The target is a PPOX class F420-dependent oxidoreductase from a Gammaproteobacteria bacterium.

Target sequence: MDINARYISFRTFRRSGIAVDTPVWFASVDPDSHYLFSAADAGKVKRVKNSSTAQMATCDMRGGTLGLWHDCHAYVVLDSAETNIAYALLTRKYGWQMRFTNFFSRLSGRINQRAVIRLESGK

Starting nanobody, numbered sequentially: QVQLVESGGGLVQAGGSLRLSCAASGFTSSITWLRWYRQAPGKEREWVAAILGSGGSAYYADSVKGRFTISRDNAKNTVYLQMNSLKPEDTAVYYCNVTVDLSRTYPERYWGQGTQVTVSA

In silico complex, binder last:
Amino acid sequence: MDINARYISFRTFRRSGIAVDTPVWFASVDPDSHYLFSAADAGKVKRVKNSSTAQMATCDMRGGTLGLWHDCHAYVVLDSAETNIAYALLTRKYGWQMRFTNFFSRLSGRINQRAVIRLESGK
Amino acid sequence: QVQLVESGGGLVQAGGSLRLSCAASGFTSSITWLRWYRQAPGKEREWVAAILGSGGSAYYADSVKGRFTISRDNAKNTVYLQMNSLKPEDTAVYYCNVTVDLSRTYPERYWGQGTQVTVSA
Repeated sequence: MDINARYISFRTFRRSGIAVDTPVWFASVDPDSHYLFSAADAGKVKRVKNSSTAQMATCDMRGGTLGLWHDCHAYVVLDSAETNIAYALLTRKYGWQMRFTNFFSRLSGRINQRAVIRLESGK
Repeated sequence: QVQLVESGGGLVQAGGSLRLSCAASGFTSSITWLRWYRQAPGKEREWVAAILGSGGSAYYADSVKGRFTISRDNAKNTVYLQMNSLKPEDTAVYYCNVTVDLSRTYPERYWGQGTQVTVSA
């Protein structure tokens, strides 16, 4: 997967097996490990808590121009040290866009209502 | 000289246990992630477990969850994989892998030589 892409389509599954795809920002530790963030009450977070099975593909901002799908395992990050690493990587990749998003989340009081998800794909 | 040396593999009966070790030496940058992978004959290499370099967060592939435990010795650059309730499908060469230096655009990854684990029925 191209770790320099701006977006991935993050595919999670309902209990029924139905796939739900959402375009997200992501930042990589290496080619096999990635982080994204989301609202803690988002459907993708609930689905990850139910099952670690997930897929990812590079995409554009709207989820189009899909690359190849890669199987992965998704986990909600609970450790604060790991959360800090994830946000540092995201801030380095997205720069002012990430700082802008953080600023408005602080104004709205939503900065503490986020979850970080780790993707592990090492095949 | 950067080195990763795996040990602790061998032959064990199904239901048995083994503990793998990976000794890391010669690193000048902080180790960020330590991982175990395995490769069975004729199959692609697959990820097994990962641990954060600080020893906090640990993650497991679904096929080994509840049976395998990854850990790190606080005083040593050594990562362990405790493998319990072994099954014949766990038969593979097990590889240690580390990631260092997240300050670079493409962090460096290092691999060990591997250690054979064989689980007989």

All structures and effects on binding here are computed, and none has been tested experimentally.

## Variant 1

Binder Y59 lies against target Y75, E82 and R118 and hydrogen-bonds to E82. Binder R109 meets target D30 and forms a salt bridge with D32, while binder Y106 has no steady partner. What does Y59H/Y106S/R109N do?

Prediction: It ranks far worse than the start, with no reliable pose. Shortening two contacting side chains may be responsible.

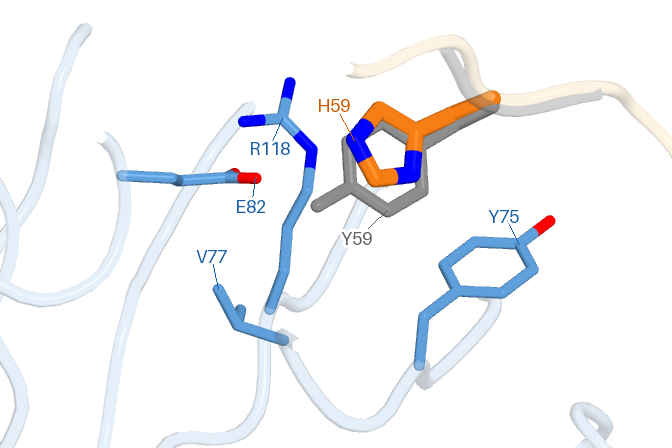
Y59H overlaid on the starting pose near target Y75, E82 and R118, with the old side chain gray, the new one orange and target residues blue. Here and below, any dashes link polar atoms that lie close in one sampled model; the text follows the consensus of the predictions, so the two can differ.

## Variant 2

Binder R35 forms salt bridges with target D30 and E120 and hydrogen-bonds to S33, close to the positive R118. Binder G56 makes no steady contact. How does R35K/G56N fare?

Prediction: It is predicted to boost binding greatly and becomes the running best. K35 keeps the same neighbors, and N56 adds a backbone hydrogen bond with target D79. Either that bond or lysine's smaller charged tip could explain the gain.

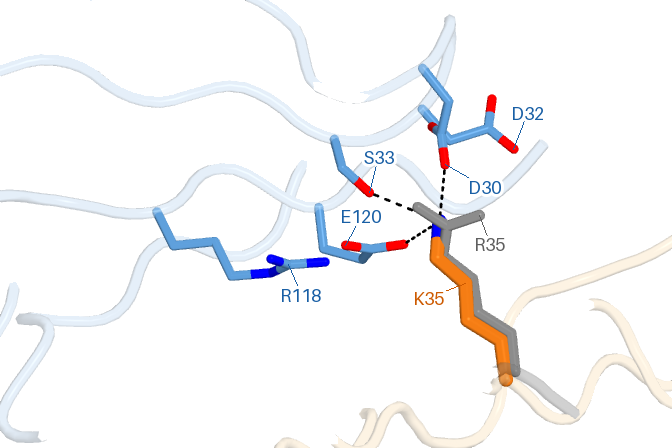
R35K among target D30, S33, R118 and E120.

## Variant 3

In the binder's CDR3 loop, R104 grazes target R92 and P107 grazes target V29. T32, in CDR1, has no steady partner. What follows from T32A/R104H/P107F?

Prediction: This variant ranks better and is carried forward. H104 packs against and hydrogen-bonds to target R92, F107 covers target S28, V29 and L89, and A32 stays unengaged. Added nonpolar contact and less charge repulsion plausibly outweigh the contacts lost elsewhere.

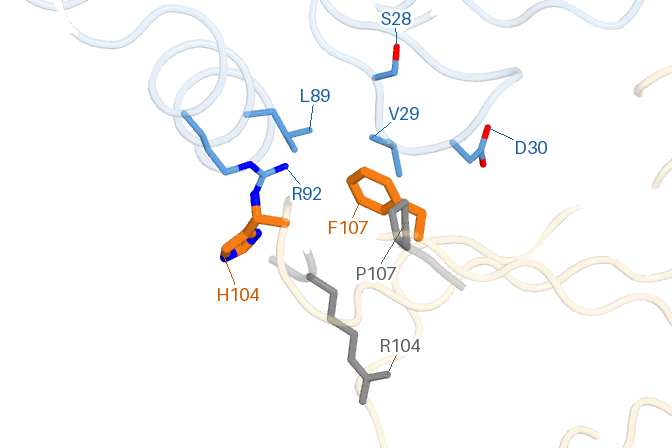
P107F and R104H with target S28, V29, L89 and R92.

## Variant 4

Binder L52, in CDR2, rests on target E82. Binder R109 lies along target D30 and P31 and pairs with D32. What is the effect of L52S/R109M?

Prediction: The pair is expected to enhance affinity, and both replacements are kept. S52 has no steady contact, while M109 retains the packing without the salt bridge. The contacts alone do not explain the gain, though removing a greasy leucine from beside a carboxylate might help.

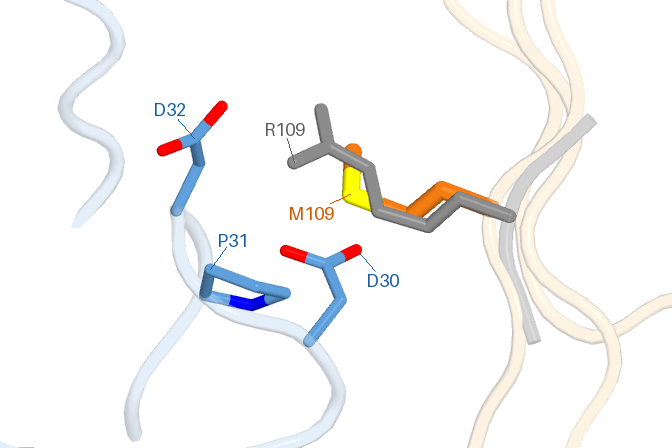
R109M beside target D30, P31 and D32.

## Variant 5

Binder W33, in CDR1, presses against target E82 and R118, and binder S57 hydrogen-bonds to that same glutamate. How does W33L/S57N compare?

Prediction: It is predicted to diminish binding sharply. L33 reaches only target R118, N57 skims target L78, D79 and E82, and binder Y59 stops packing against E82. New contacts elsewhere apparently cannot offset the looser hold on this glutamate.

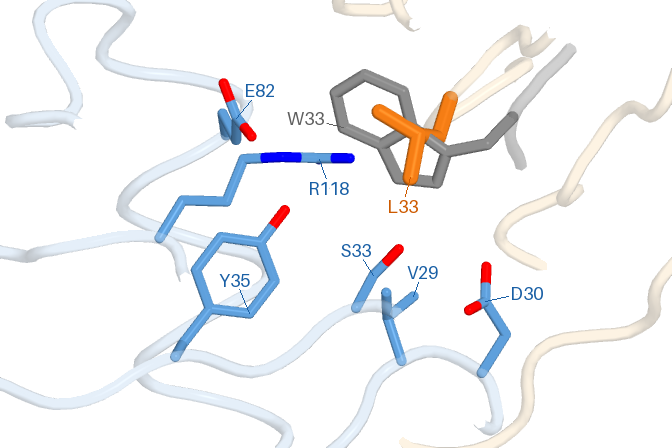
W33L near target V29, E82 and R118.

## Variant 6

Binder N56 now only brushes target D79, Y59 sits against target Y75, E82 and R118, and F107 covers target V29 and D30. What happens with N56D/Y59I/F107L?

Prediction: The combination is predicted to be strongly deleterious, and its placement is uncertain. Losing the tyrosine's ring and hydroxyl is a likely cause, and D56 may also repel target D79.

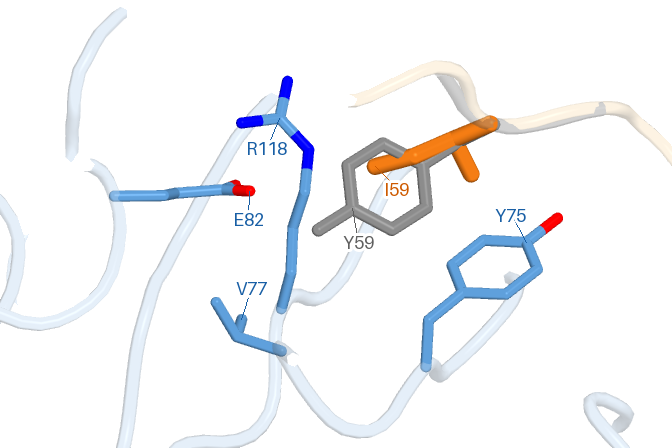
Y59I overlaid on the earlier pose near target Y75, E82 and R118.

## Variant 7

With binder N56 at the edge of target D79 and binder S57 hydrogen-bonded to target E82, what does N56Q/S57R do?

Prediction: It ranks far worse. Q56 still brushes target D79, but R57 settles on target L78 with no bond to E82. Although the patch is acidic, arginine may be too long to take serine's place.

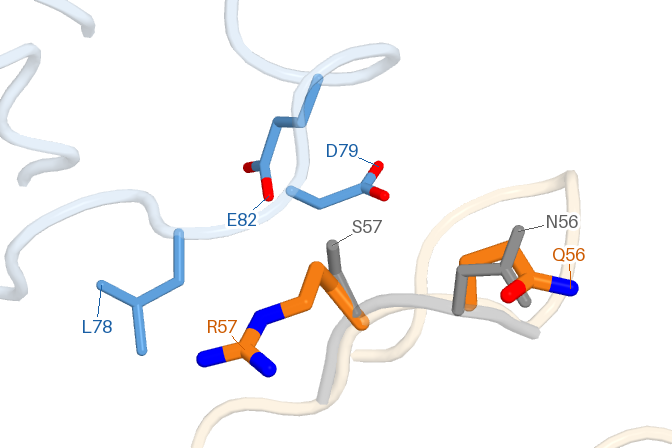
S57R and N56Q with target L78, D79 and E82.

## Variant 8

Binder Y59 engages target Y75, E82 and R118, and F107 engages target V29 and D30. Binder S103 has no steady partner. How does Y59W/S103N/F107G fare?

Prediction: It is expected to reduce affinity greatly. The binder docks differently, with W59 on target I85, A88, L89 and R92, N103 grazing target S52 and H73, and G107 grazing target Y75. Enlarging one ring while deleting another probably undermines the original fit.

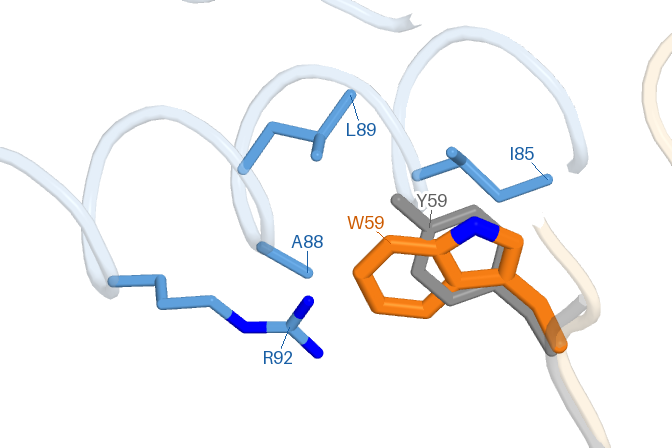
Y59W near target I85, A88, L89 and R92, with the earlier binder overlaid on the variant's pose.

## Variant 9

Binder W33 and Y59 both contact target E82 and R118, and Y59 also meets target Y75. What comes of W33F/Y59H?

Prediction: Binding is predicted to diminish greatly. F33 keeps tryptophan's partners and adds target V29, but H59 retains only target Y75. Binder Y37, S57 and Y60 lose hydrogen bonds, while CDR3 gains packing on target I85 and A88. Aromatic character alone seems insufficient to preserve the fit.

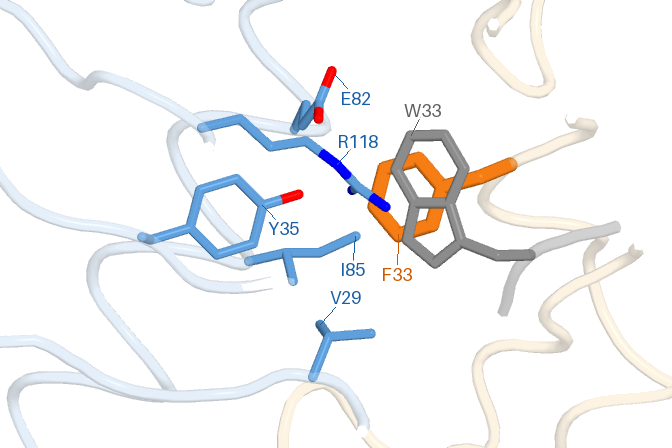
W33F with target V29, E82 and R118.

## Variant 10

Binder S57 and Y59 each hydrogen-bond to target E82, with the tyrosine also against target Y75 and R118. Where does S57N/Y59F rank?

Prediction: It ranks far worse and yields no dependable pose. Phenylalanine lacks tyrosine's hydroxyl, suggesting that the bonds to E82 matter, but S57N could share or carry the blame.

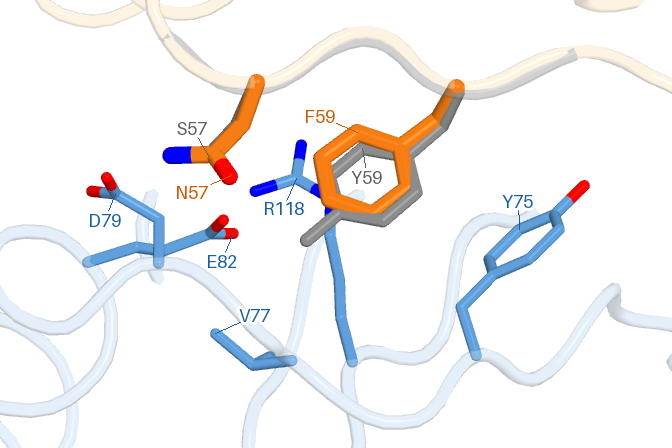
Y59F and S57N overlaid on the earlier pose near target Y75, D79, E82 and R118.

## Variant 11

Binder S57 hydrogen-bonds to target E82, and binder M109 rests on target D30 and P31. What does S57T/M109R change?

Prediction: It is predicted to be neutral, so the running best stands. T57 only skims target D79 and E82, while R109 keeps the packing and adds salt bridges to target D30 and D32. The changes may cancel, or each may matter little.

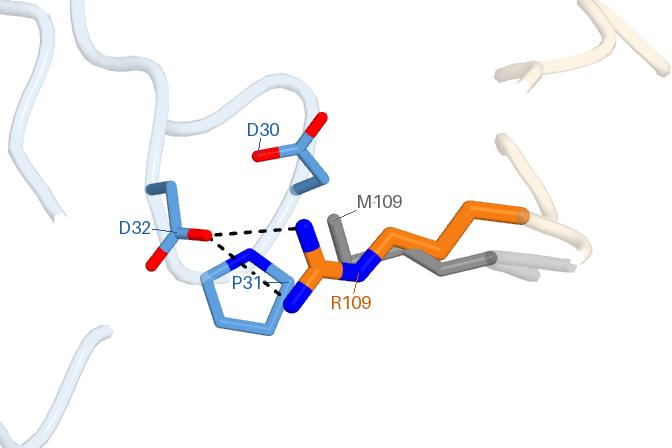
M109R beside target D30, P31 and D32.

## Variant 12

Binder F107 lies over target V29 and D30, and binder M109 over target D30 and P31. How does F107I/M109L compare?

Prediction: It ranks about the same and is not adopted. Both new side chains keep those partners, and binder S103 gains a backbone hydrogen bond with target R92. This patch seems to accept different sizable nonpolar residues.

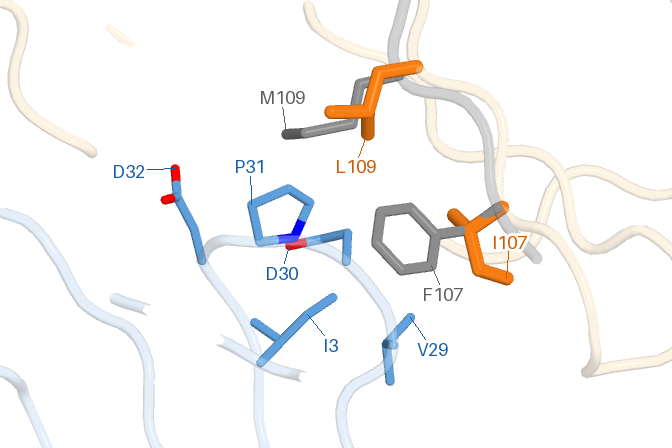
F107I and M109L with target V29, D30 and P31.

## Variant 13

Binder A32 lightly contacts target V29, and binder H104 now leans on target L89. What follows from A32R/H104Y?

Prediction: Affinity is expected to be greatly reduced, and no trustworthy pose emerges. Larger side chains may crowd these nonpolar target residues, though there are no contacts to confirm this.

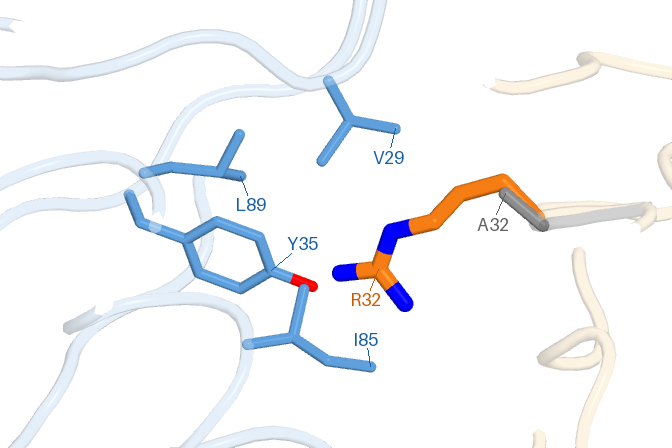
A32R overlaid on the earlier pose near target V29, Y35, I85 and L89.

## Variant 14

Binder T99 packs against and hydrogen-bonds to target D30, while Y59 contacts target Y75, E82 and R118. What is the effect of Y59W/T99D?

Prediction: The pair is predicted to be highly deleterious, leaving the pose unresolved. Aspartate would bring a negative charge beside target D30, and tryptophan may not fit the tyrosine's site.

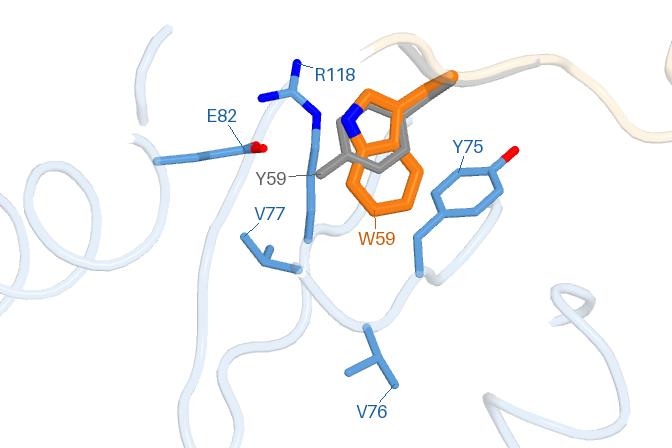
Y59W overlaid on the earlier pose near target Y75, E82 and R118.

## Variant 15

Binder W33 meets target E82 and R118, T99 bonds to target D30, and F107 covers target V29 and D30. How does W33R/T99Y/F107M fare?

Prediction: It ranks worse. R33 merely grazes target V29 and D30, and M107 keeps only D30. Y99 lies on target D30 and P31 and hydrogen-bonds to D32, which loses its bond to binder Y37. The lost aromatic packing probably outweighs the additions.

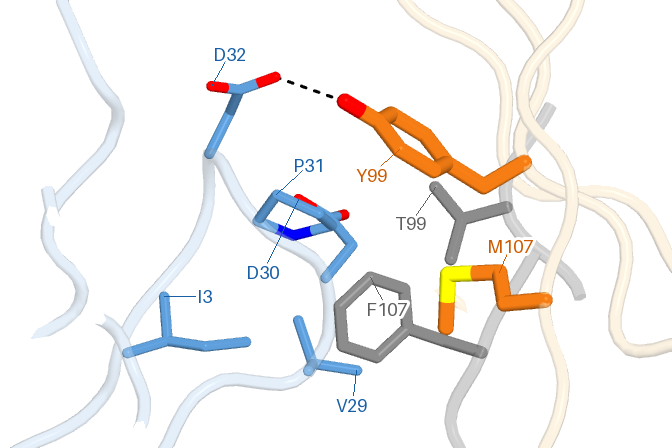
F107M and T99Y with target V29, D30, P31 and D32.

## Variant 16

Binder S57 and Y59 bond to target E82, Y59 also meets target Y75 and R118, and F107 covers target V29 and D30. What does S57K/Y59G/F107P do?

Prediction: It is predicted to diminish binding severely, with no credible pose. Removing both rings and both hydroxyls probably strips away too much packing and hydrogen bonding.

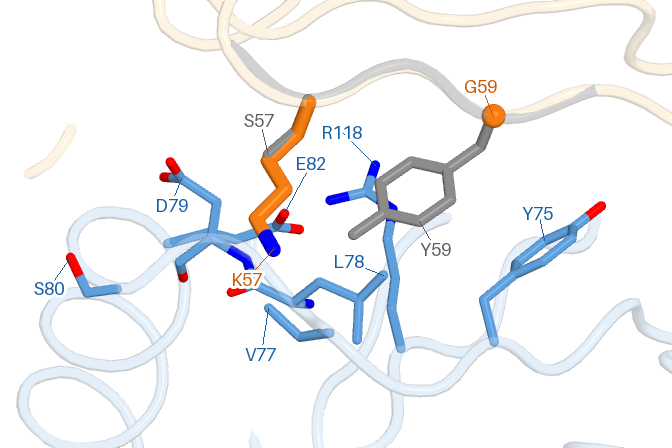
Y59G and S57K overlaid on the earlier pose near target Y75, D79, E82 and R118.

## The overall best

Variant 4, carrying T32A/R35K/L52S/G56N/R104H/P107F/R109M, is the overall best. It ranks far better than the start, and its interface is modeled with confidence.

Final sequence: QVQLVESGGGLVQAGGSLRLSCAASGFTSSIAWLKWYRQAPGKEREWVAAISGSGNSAYYADSVKGRFTISRDNAKNTVYLQMNSLKPEDTAVYYCNVTVDLSHTYFEMYWGQGTQVTVSA

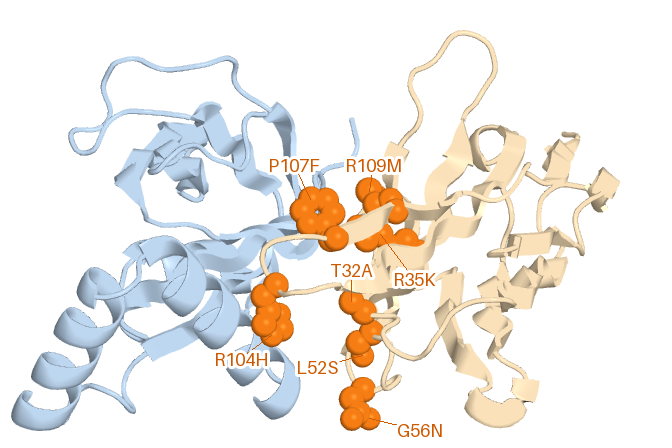
The whole final complex, with the target pale blue, the binder pale orange and side chains that differ from the start as orange spheres.

## What this target wants

Because replacements always come in groups, preferences at single positions are inferences. The predictions favor binder W33 and Y59 against target E82 and R118, with a small hydroxyl-bearing residue at binder position 57. They also favor a binder with K35 between target D30 and E120 and T99 bonded to target D30. Framework residues Y37, W47, Y60 and D62 add contacts but are never varied.

In CDR3, the predictions favor H104 near target L89 and sizable nonpolar side chains at 107 and 109 over target V29, D30 and P31, although arginine also appears tolerated at 109. They disfavor every combination that replaces binder W33 or Y59, puts asparagine or a long basic residue at 57, places an acid at 56 or 99, or enlarges 32 and 104 together.